Target, a bacterial DUF2971 domain-containing protein: MNTPKFLFHYYERDNGPFRNITEHGLEKAESIQGQISKGFNSKRPDNYMDLRFSLEKRIKKQFISKGGKPNRDDPFYFTLGECDWAKSWYENPGVIKIPLTDFRSDHISFTYPDSMVSFQFYDQPKLATYRKNCNGQVFLLSEISDLINVYGLPTEEKSQTHESLKFDKYIEAQVWDHEIINEYKKQSKPNR

Starting minibinder: VDKILLEKLEFARAVVEIFKSSRLKELLEEVEEVFSKPEVDEDKAYRALKKFFDYFGSQIKGN

This is the structural model for those sequences.
Amino acid sequence: MNTPKFLFHYYERDNGPFRNITEHGLEKAESIQGQISKGFNSKRPDNYMDLRFSLEKRIKKQFISKGGKPNRDDPFYFTLGECDWAKSWYENPGVIKIPLTDFRSDHISFTYPDSMVSFQFYDQPKLATYRKNCNGQVFLLSEISDLINVYGLPTEEKSQTHESLKFDKYIEAQVWDHEIINEYKKQSKPNR
Amino acid sequence: VDKILLEKLEFARAVVEIFKSSRLKELLEEVEEVFSKPEVDEDKAYRALKKFFDYFGSQIKGN
Repeated sequence: MNTPKFLFHYYERDNGPFRNITEHGLEKAESIQGQISKGFNSKRPDNYMDLRFSLEKRIKKQFISKGGKPNRDDPFYFTLGECDWAKSWYENPGVIKIPLTDFRSDHISFTYPDSMVSFQFYDQPKLATYRKNCNGQVFLLSEISDLINVYGLPTEEKSQTHESLKFDKYIEAQVWDHEIINEYKKQSKPNR
Repeated sequence: VDKILLEKLEFARAVVEIFKSSRLKELLEEVEEVFSKPEVDEDKAYRALKKFFDYFGSQIKGN
């Protein structure tokens, strides 16, 4: 099985690329979520910020223990290869595509599948998404080809009558540095 | 009932256990109502689960 050659960052065009709700720290993120929760339709869980910050800390800690050198407290999220479902999360989606080879190996971590599925459900062996040797684990760039050879790419399950539901269909990359991001941000065109 | 739909139902239940959200609970209730019928309407089940997971993706997994 071939490793995809590109990372894809999907974003809301009105907000611009390379944003993370945790970027301003927990206190600011909780304030933003509190205002949203008081709105017409409460959109995020009450414990969302705690879970999101805890998730990112767990990934970062494991990444460091494996030789990672994050330069940020929060990461930027990418899919390894295209993911139409991730694109569909945004009302007016933008896409930035970066060759995998442009990243420093000590600035990028990977999870199989995405970090939320892998880390939030790491102890749920009854779930169809459970993979003992993937869930709750960070992988380095040097490990990703072997991981794909053993487990394949996350793939759509085909139904005879319905499109597969697409919530575990990508390997996620977490990018912990600005340098390559700023380069591609300069090359990106304004909202299209 | 399609095995894939049952697997997604089990995952949706797990999501609600972890994420304390009134909206996720409402969406799961809609899903559960469809699966509670003696004969499950798979088109309705698919649409209810899709609504749940589109919300999960856009509001929980997004940037």

All structures and binding outcomes described here were predicted, and none was measured.

The first step applied p.Glu42Asp + p.Phe56Leu to helix 3 of the binder, where Glu42 had grazed target Thr161 and His162, and Phe56 had grazed target Met116. The variant ranked about level with the start, which remained the incumbent. Asp42 rested against target His162 and Leu56 against target Phe167. Both replacements kept their chemical class, acidic or hydrophobic, which probably explained the tolerance.

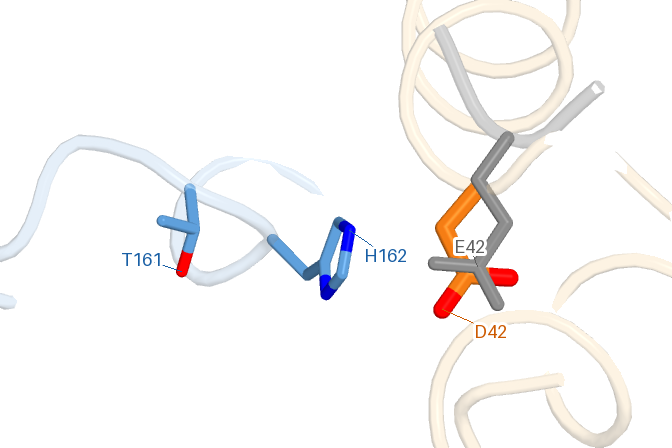
Binder p.Glu42Asp beside target Thr161 and His162, with the old side chain gray, the new one orange and target residues blue. Here and below, any dashes link polar atoms that lie close in one sampled model; the text counts only contacts that most of the models share.

Step 2 combined p.Phe53Leu + p.Lys61Ala + p.Gly62Ser. Phe53 in helix 3 had contacted target Phe167. In the binder's C-terminal loop, Lys61 had lain among target Trp85, Trp89, Met116 and Tyr170, salt-bridged to target Asp114, and the Gly62 backbone had hydrogen-bonded to target Arg52. The calculation showed no clear preference, and the incumbent stayed. Leu53 added target Leu165, Ala61 lost the salt bridge, and Ser62 met target Tyr48 and Trp89. Gains and losses may have cancelled.

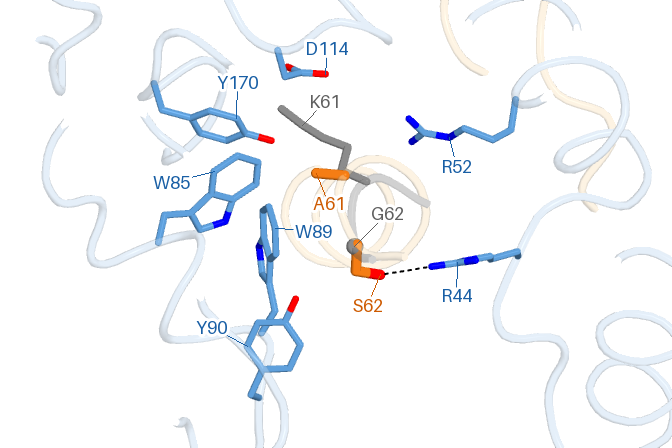
Binder p.Lys61Ala + p.Gly62Ser with target Arg52, Trp85, Trp89, Asp114 and Tyr170.

In step 3, p.Asn63Glu replaced the binder's last residue, which had hydrogen-bonded to target Tyr10, Ile21, Arg52 and Tyr90. It was computed to be neutral and was not kept. Glu63 retained the backbone bond to target Arg52 and traded the others for a salt bridge with target Arg19, apparently an even exchange.

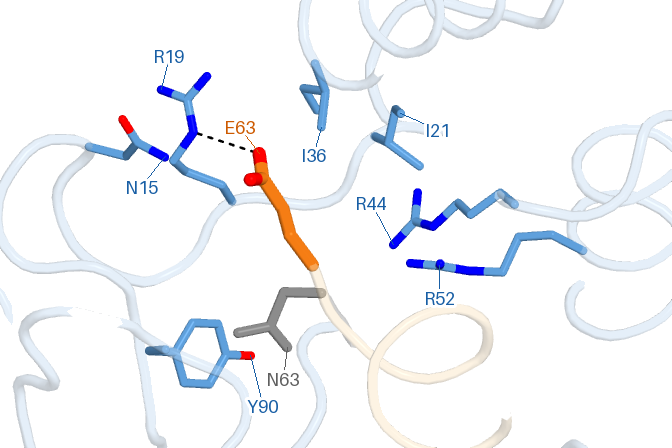
Binder p.Asn63Glu with target Arg19, Ile21, Arg52 and Tyr90.

Step 4 introduced p.Val15Asp + p.Ile18Thr + p.Asp43Ala. Val15 and Ile18 in helix 1 had packed against target Phe121, and the Ile18 backbone had bonded to target Asn47. Asp43 in helix 3 had hydrogen-bonded to target His162. The variant ranked far worse. It could not be placed reliably on the target, so its contacts were unknown. Putting charged and polar groups against an aromatic ring was a plausible cause, although no replacement was isolated.

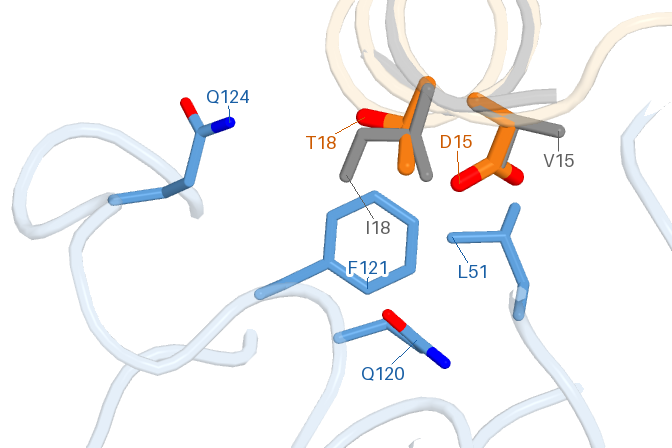
Binder p.Val15Asp + p.Ile18Thr, laid onto the incumbent's pose, with target Leu51, Gln120, Phe121 and Gln124.

Step 5 tested p.Ser58Asn + p.Lys61Arg. Ser58, late in helix 3, had touched target Trp89, while Lys61 had paired with target Asp114 amid aromatic rings. The ranking hardly moved, leaving the incumbent in place. Asn58 still touched target Trp89, and Arg61 preserved the salt bridge and the packing against target Trp85 and Trp89, suggesting that one long cation could stand in for another.

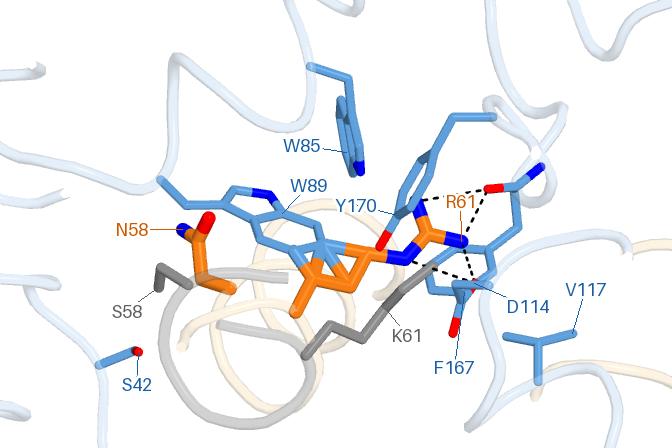
Binder p.Ser58Asn + p.Lys61Arg with target Trp85, Trp89, Asp114 and Phe167.

In step 6, p.Val15Phe + p.Gly62Asp changed the valine facing target Phe121 and the loop glycine bonded to target Arg52. The calculation disfavored the pair. Phe15 reached target Phe121 and Phe167, and Asp62 met target Tyr77, but the pose shifted. Binder Ile60 lost its packing against target Pro45 and its bond to target Tyr48, and binder Lys61 left target Trp85. Added bulk at either site may have displaced the binder.

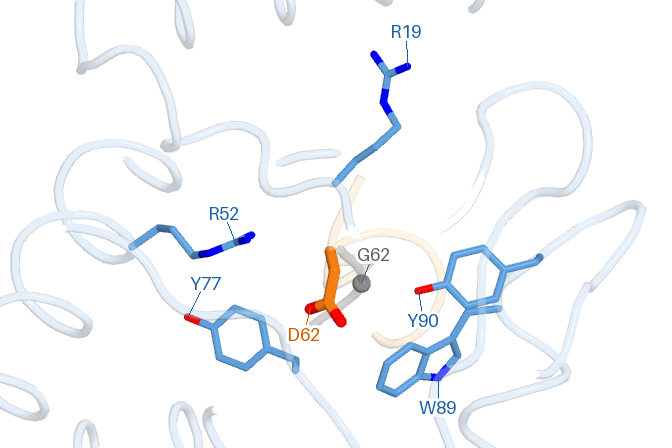
Binder p.Gly62Asp with target Arg52, Tyr77, Trp89 and Tyr90.

Step 7 made p.Phe53Leu alone, at the helix 3 position whose ring had contacted target Phe167. It was computed to be favorable, and the variant became the incumbent. Leu53 touched both target Leu165 and Phe167, with no other contact changes. A branched aliphatic side chain probably fitted this hydrophobic patch better than a flat ring.

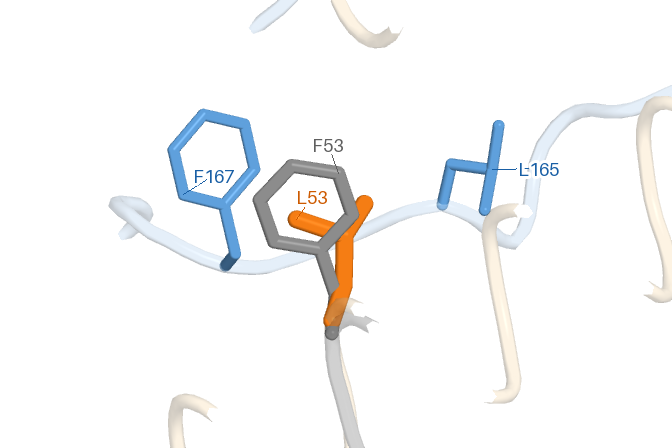
Binder p.Phe53Leu with target Leu165 and Phe167.

Step 8 applied p.Lys8Gln + p.Tyr46Val + p.Leu53Phe. Lys8 in helix 1 and Leu53 in helix 3 had each contacted target Leu165 and Phe167, while binder Tyr46 had touched target His162 and Leu165 and hydrogen-bonded to target Ser164. The variant ranked about the same and was set aside. Gln8 and Val46 kept only target Leu165, and Phe53 only target Phe167. New contacts from binder Asp2 and Ile4 may have offset the return to phenylalanine.

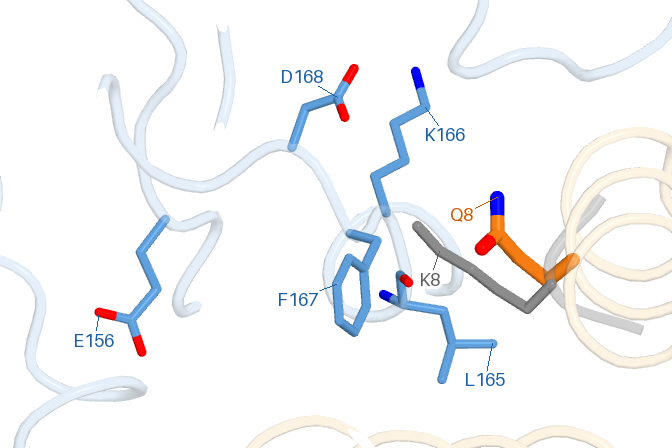
Binder p.Lys8Gln with target Leu165, Lys166 and Phe167.

Step 9 paired p.Tyr55Glu + p.Lys61Ala. Tyr55 in helix 3 had hydrogen-bonded to the backbone of target Lys43. Lys61 had held its aromatic contacts, its salt bridge with target Asp114 and a bond to the target Phe167 backbone. The calculation favored the variant, and both replacements were carried forward. Glu55 made no stable contact, while Ala61 touched target Trp89 and bonded through its backbone to target Arg44. Binder Leu49 and Phe56 gained target Leu165 and Phe167, respectively, so improved seating of helix 3 may have outweighed the lost salt bridge. Neither replacement could be credited alone.

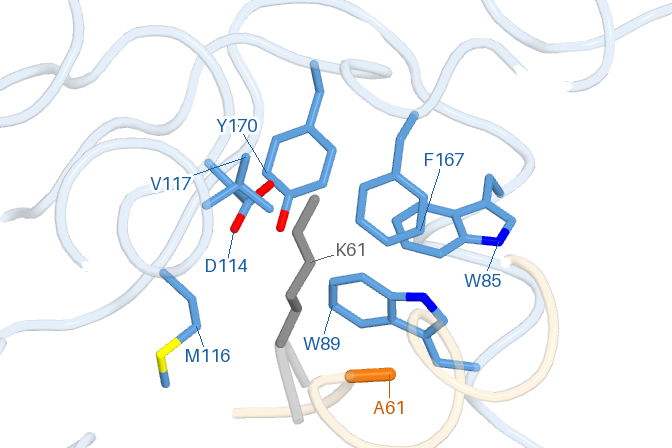
Binder p.Lys61Ala with target Trp85, Trp89, Asp114, Met116 and Tyr170.

Step 10 introduced p.Ile18Arg + p.Phe19Val + p.Leu49Ala. Ile18 had packed against target Gln120 and Phe121. Phe19, in the following loop, had shared these partners and also reached target Pro45, Leu51 and Met116, while Leu49 in helix 3 had touched target Leu165. The combination was computed to be unfavorable. Arg18 hydrogen-bonded to target Gln120 and Ala49 still met target Leu165, but Val19 retained only target Pro45 and Phe121. The new polar bonds probably failed to compensate for reduced hydrophobic burial.

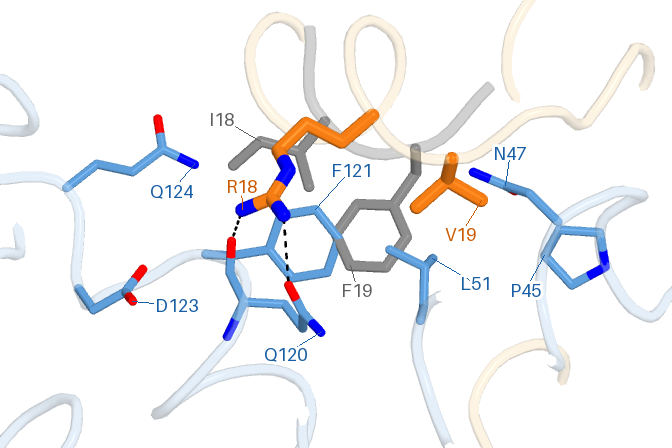
Binder p.Ile18Arg + p.Phe19Val with target Pro45, Asn47, Leu51, Gln120 and Phe121.

Step 11 comprised p.Ile4Tyr + p.Phe19Tyr + p.Ser58Pro. Ile4 in helix 1 had touched target His162, Phe19 had occupied the site around target Leu51 and Phe121, and Ser58 had hydrogen-bonded to target Ser42. This variant was strongly disfavored by the calculation. Tyr4 lay against target Glu157, Lys158, Ser159 and Leu165, Tyr19 lost target Gln120 and Phe121, and Pro58 met target Trp89. A hydroxyl in a nonpolar site, a proline in a helix and extra bulk at position 4 could each have contributed.

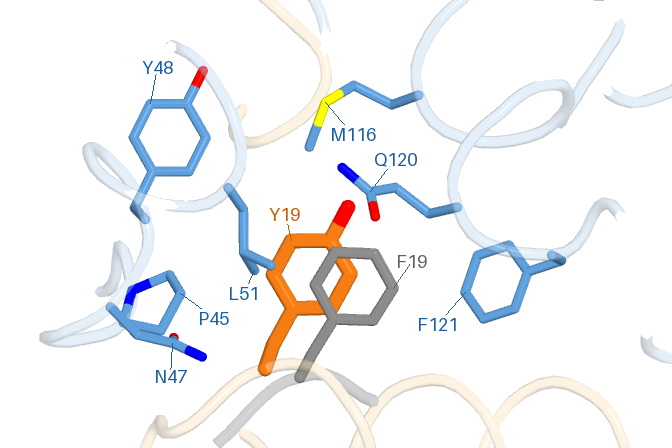
Binder p.Phe19Tyr with target Pro45, Leu51, Met116, Gln120 and Phe121.

In step 12, p.Phe11Met + p.Gln59Val replaced a helix 1 ring that had contacted target Phe121 and Phe167 and a helix 3 glutamine that had contacted target Lys43 and Pro45. The computed effect was negligible, and the incumbent stayed. Met11 kept both aromatic partners and added target Leu127 and Thr129, while Val59 kept target Pro45. Flexible, nonpolar methionine seemed an adequate substitute for the ring.

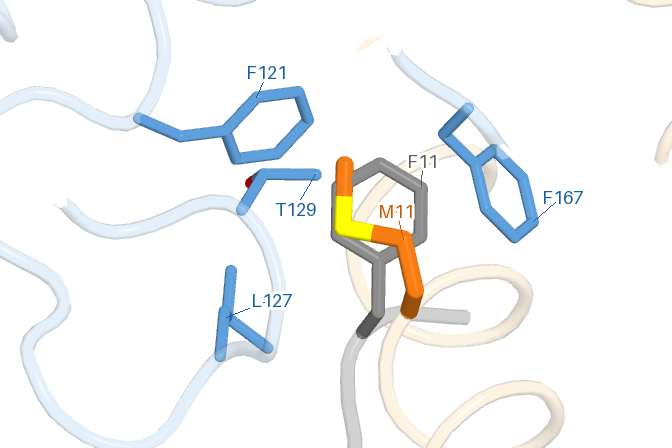
Binder p.Phe11Met with target Phe121, Leu127, Thr129 and Phe167.

Step 13 tested p.Glu7Leu + p.Leu49Lys. Glu7 in helix 1 had rested on target Ala128, and Leu49 on target Leu165. The pair was computed to be highly unfavorable. Leu7 only brushed target Lys126 and Ala128, and although Lys49 still reached target Leu165, binder Ile4 lost target His162 and binder Lys8 lost its bond to the target Leu165 backbone. A charge beside the hydrophobic patch may have disturbed the region, but an effect of Leu7 could not be excluded.

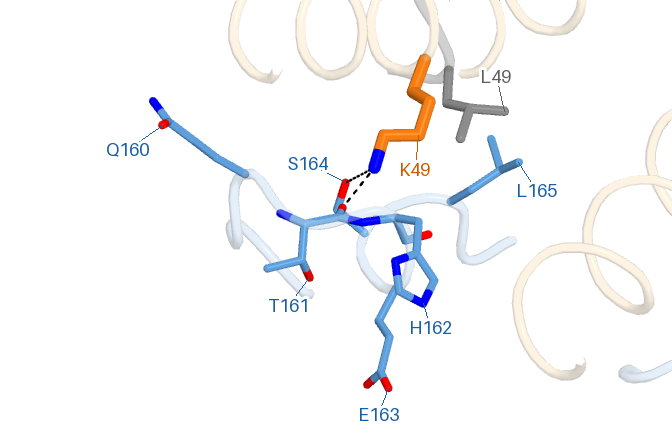
Binder p.Leu49Lys, with the old binder laid onto the new pose, beside target Gln160 through Leu165.

Step 14 applied p.Glu10Asp + p.Lys20Glu. Glu10 in helix 1 had grazed target Leu127, and loop residue Lys20 had bonded through its backbone to target Asp46 and Asn47. The variant ranked level with the incumbent and was not adopted. All these contacts persisted, and the charge reversal was probably tolerated because the bonds at position 20 came from the main chain.

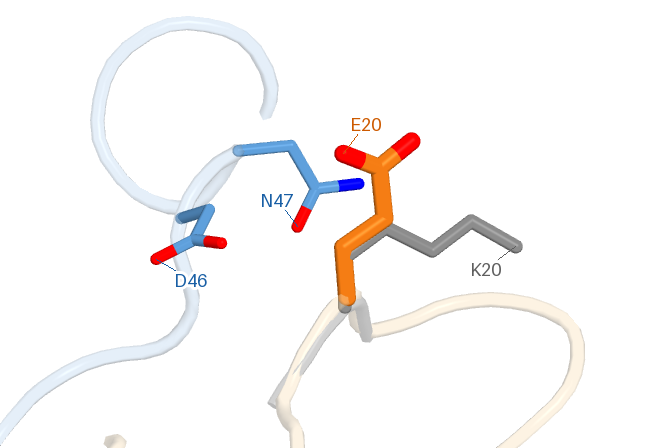
Binder p.Lys20Glu with target Asp46 and Asn47.

In step 15, p.Lys8Phe replaced a lysine that had packed against target Leu165 and hydrogen-bonded to its backbone. The calculation was indifferent, so Lys8 stayed. Phe8 lost the bond but touched target Ala128, Leu165 and Lys166, and this broader packing may have made up the difference.

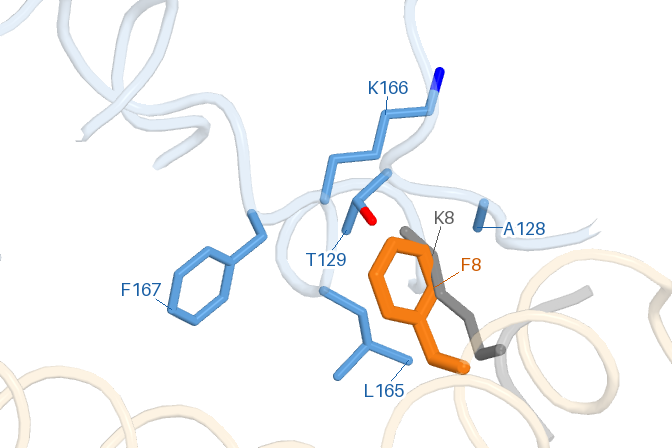
Binder p.Lys8Phe with target Ala128, Leu165 and Lys166.

Step 16 made p.Tyr46Leu in helix 3, where the tyrosine had lain against target His162, Ser164 and Leu165 and hydrogen-bonded to that serine. The rank was essentially unchanged, as was the incumbent. Leu46 contacted target Gln160, Thr161, His162 and Leu165, suggesting that nonpolar packing could suffice without the hydroxyl.

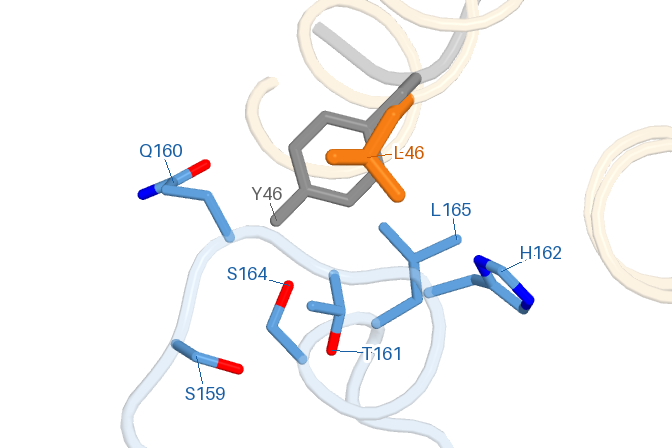
Binder p.Tyr46Leu with target Gln160, Thr161, His162, Ser164 and Leu165.

Step 17 introduced p.Phe56Asp at a helix 3 position that had packed against target Phe167. The variant ranked far worse. Asp56 made no lasting target contact, binder Leu53 and Ile60 also lost target Phe167, and binder Phe19 lost target Phe121. Since leucine had been tolerated here in step 1, the position probably required a hydrophobic side chain, though not necessarily an aromatic one.

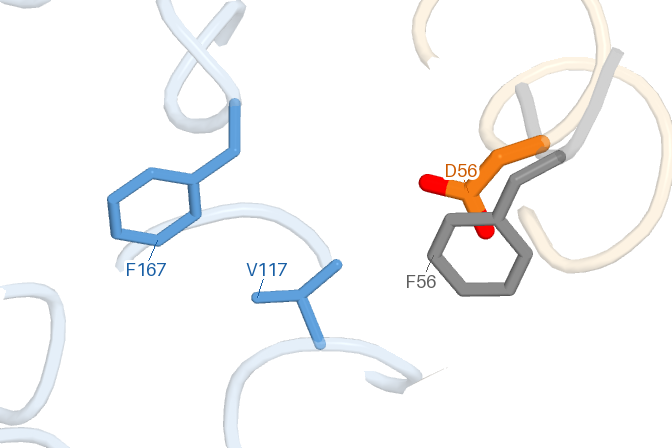
Binder p.Phe56Asp with target Val117 and Phe167.

Step 18 combined p.Lys8Gln + p.Glu10Leu + p.Ser58Arg. Lys8 had touched and hydrogen-bonded to target Leu165, Glu10 had grazed target Leu127, and Ser58 had bonded to target Ser42. The variant ranked better and became the incumbent. Gln8 kept the packing without the bond, Leu10 remained marginal, and Arg58 lay against target Trp89. Binder Ile4 and Phe11 gained target Lys166 and Val117, respectively. A cation–π interaction between arginine and tryptophan was a possible contributor, but the replacements were not separated.

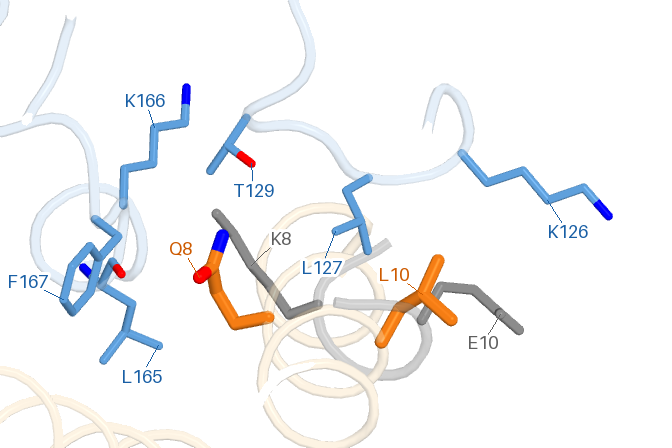
Binder p.Lys8Gln + p.Glu10Leu with target Leu127, Leu165, Lys166 and Phe167.

The best design overall carried p.Lys8Gln + p.Glu10Leu + p.Phe53Leu + p.Tyr55Glu + p.Ser58Arg + p.Lys61Ala. It ranked far better than the start, and its interface was predicted with confidence.

Final sequence: VDKILLEQLLFARAVVEIFKSSRLKELLEEVEEVFSKPEVDEDKAYRALKKFLDEFGRQIAGN

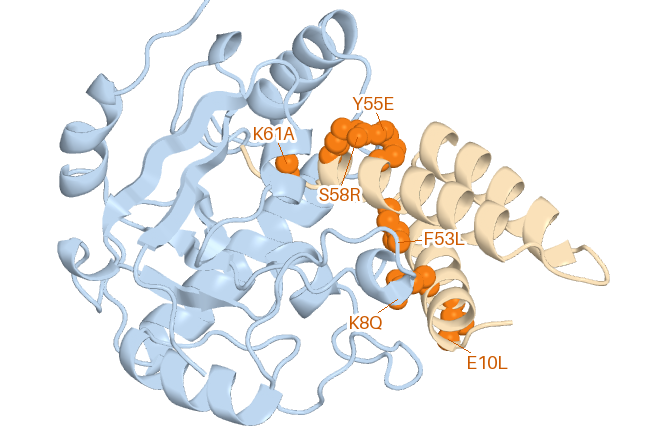
The final complex, with the target pale blue, the binder pale orange and side chains that differ from the start as orange spheres.

The predictions favored a binder that covered two hydrophobic areas of the target. Binder Phe11, Ala14, Val15, Ile18 and Phe19 gathered around target Phe121, with Phe19 extending to target Pro45, Leu51 and Met116. Binder Tyr46, Leu49, Leu53, Phe56 and Ile60 covered target Leu165 and Phe167. Single replacements supported leucine over phenylalanine at binder position 53, phenylalanine over aspartate at 56, and either tyrosine or leucine at 46. Combined replacements suggested keeping phenylalanine at 19, phenylalanine or methionine at 11, and aliphatic side chains at 15, 18 and 49.

Around these areas, the predictions accepted varied side chains at binder positions 8, 10, 20 and 63, with position 20 holding target Asp46 and Asn47 through its backbone. They favored combinations that placed binder Arg58 and Ala61 beside target Trp89, and did not require a salt bridge to target Asp114. For predicted binding, the main thing to avoid was a charged or polar group within the hydrophobic contacts. A smaller side chain at 19, proline at 58, and phenylalanine at 15 together with aspartate at 62 also warranted caution, although each was seen only in combination.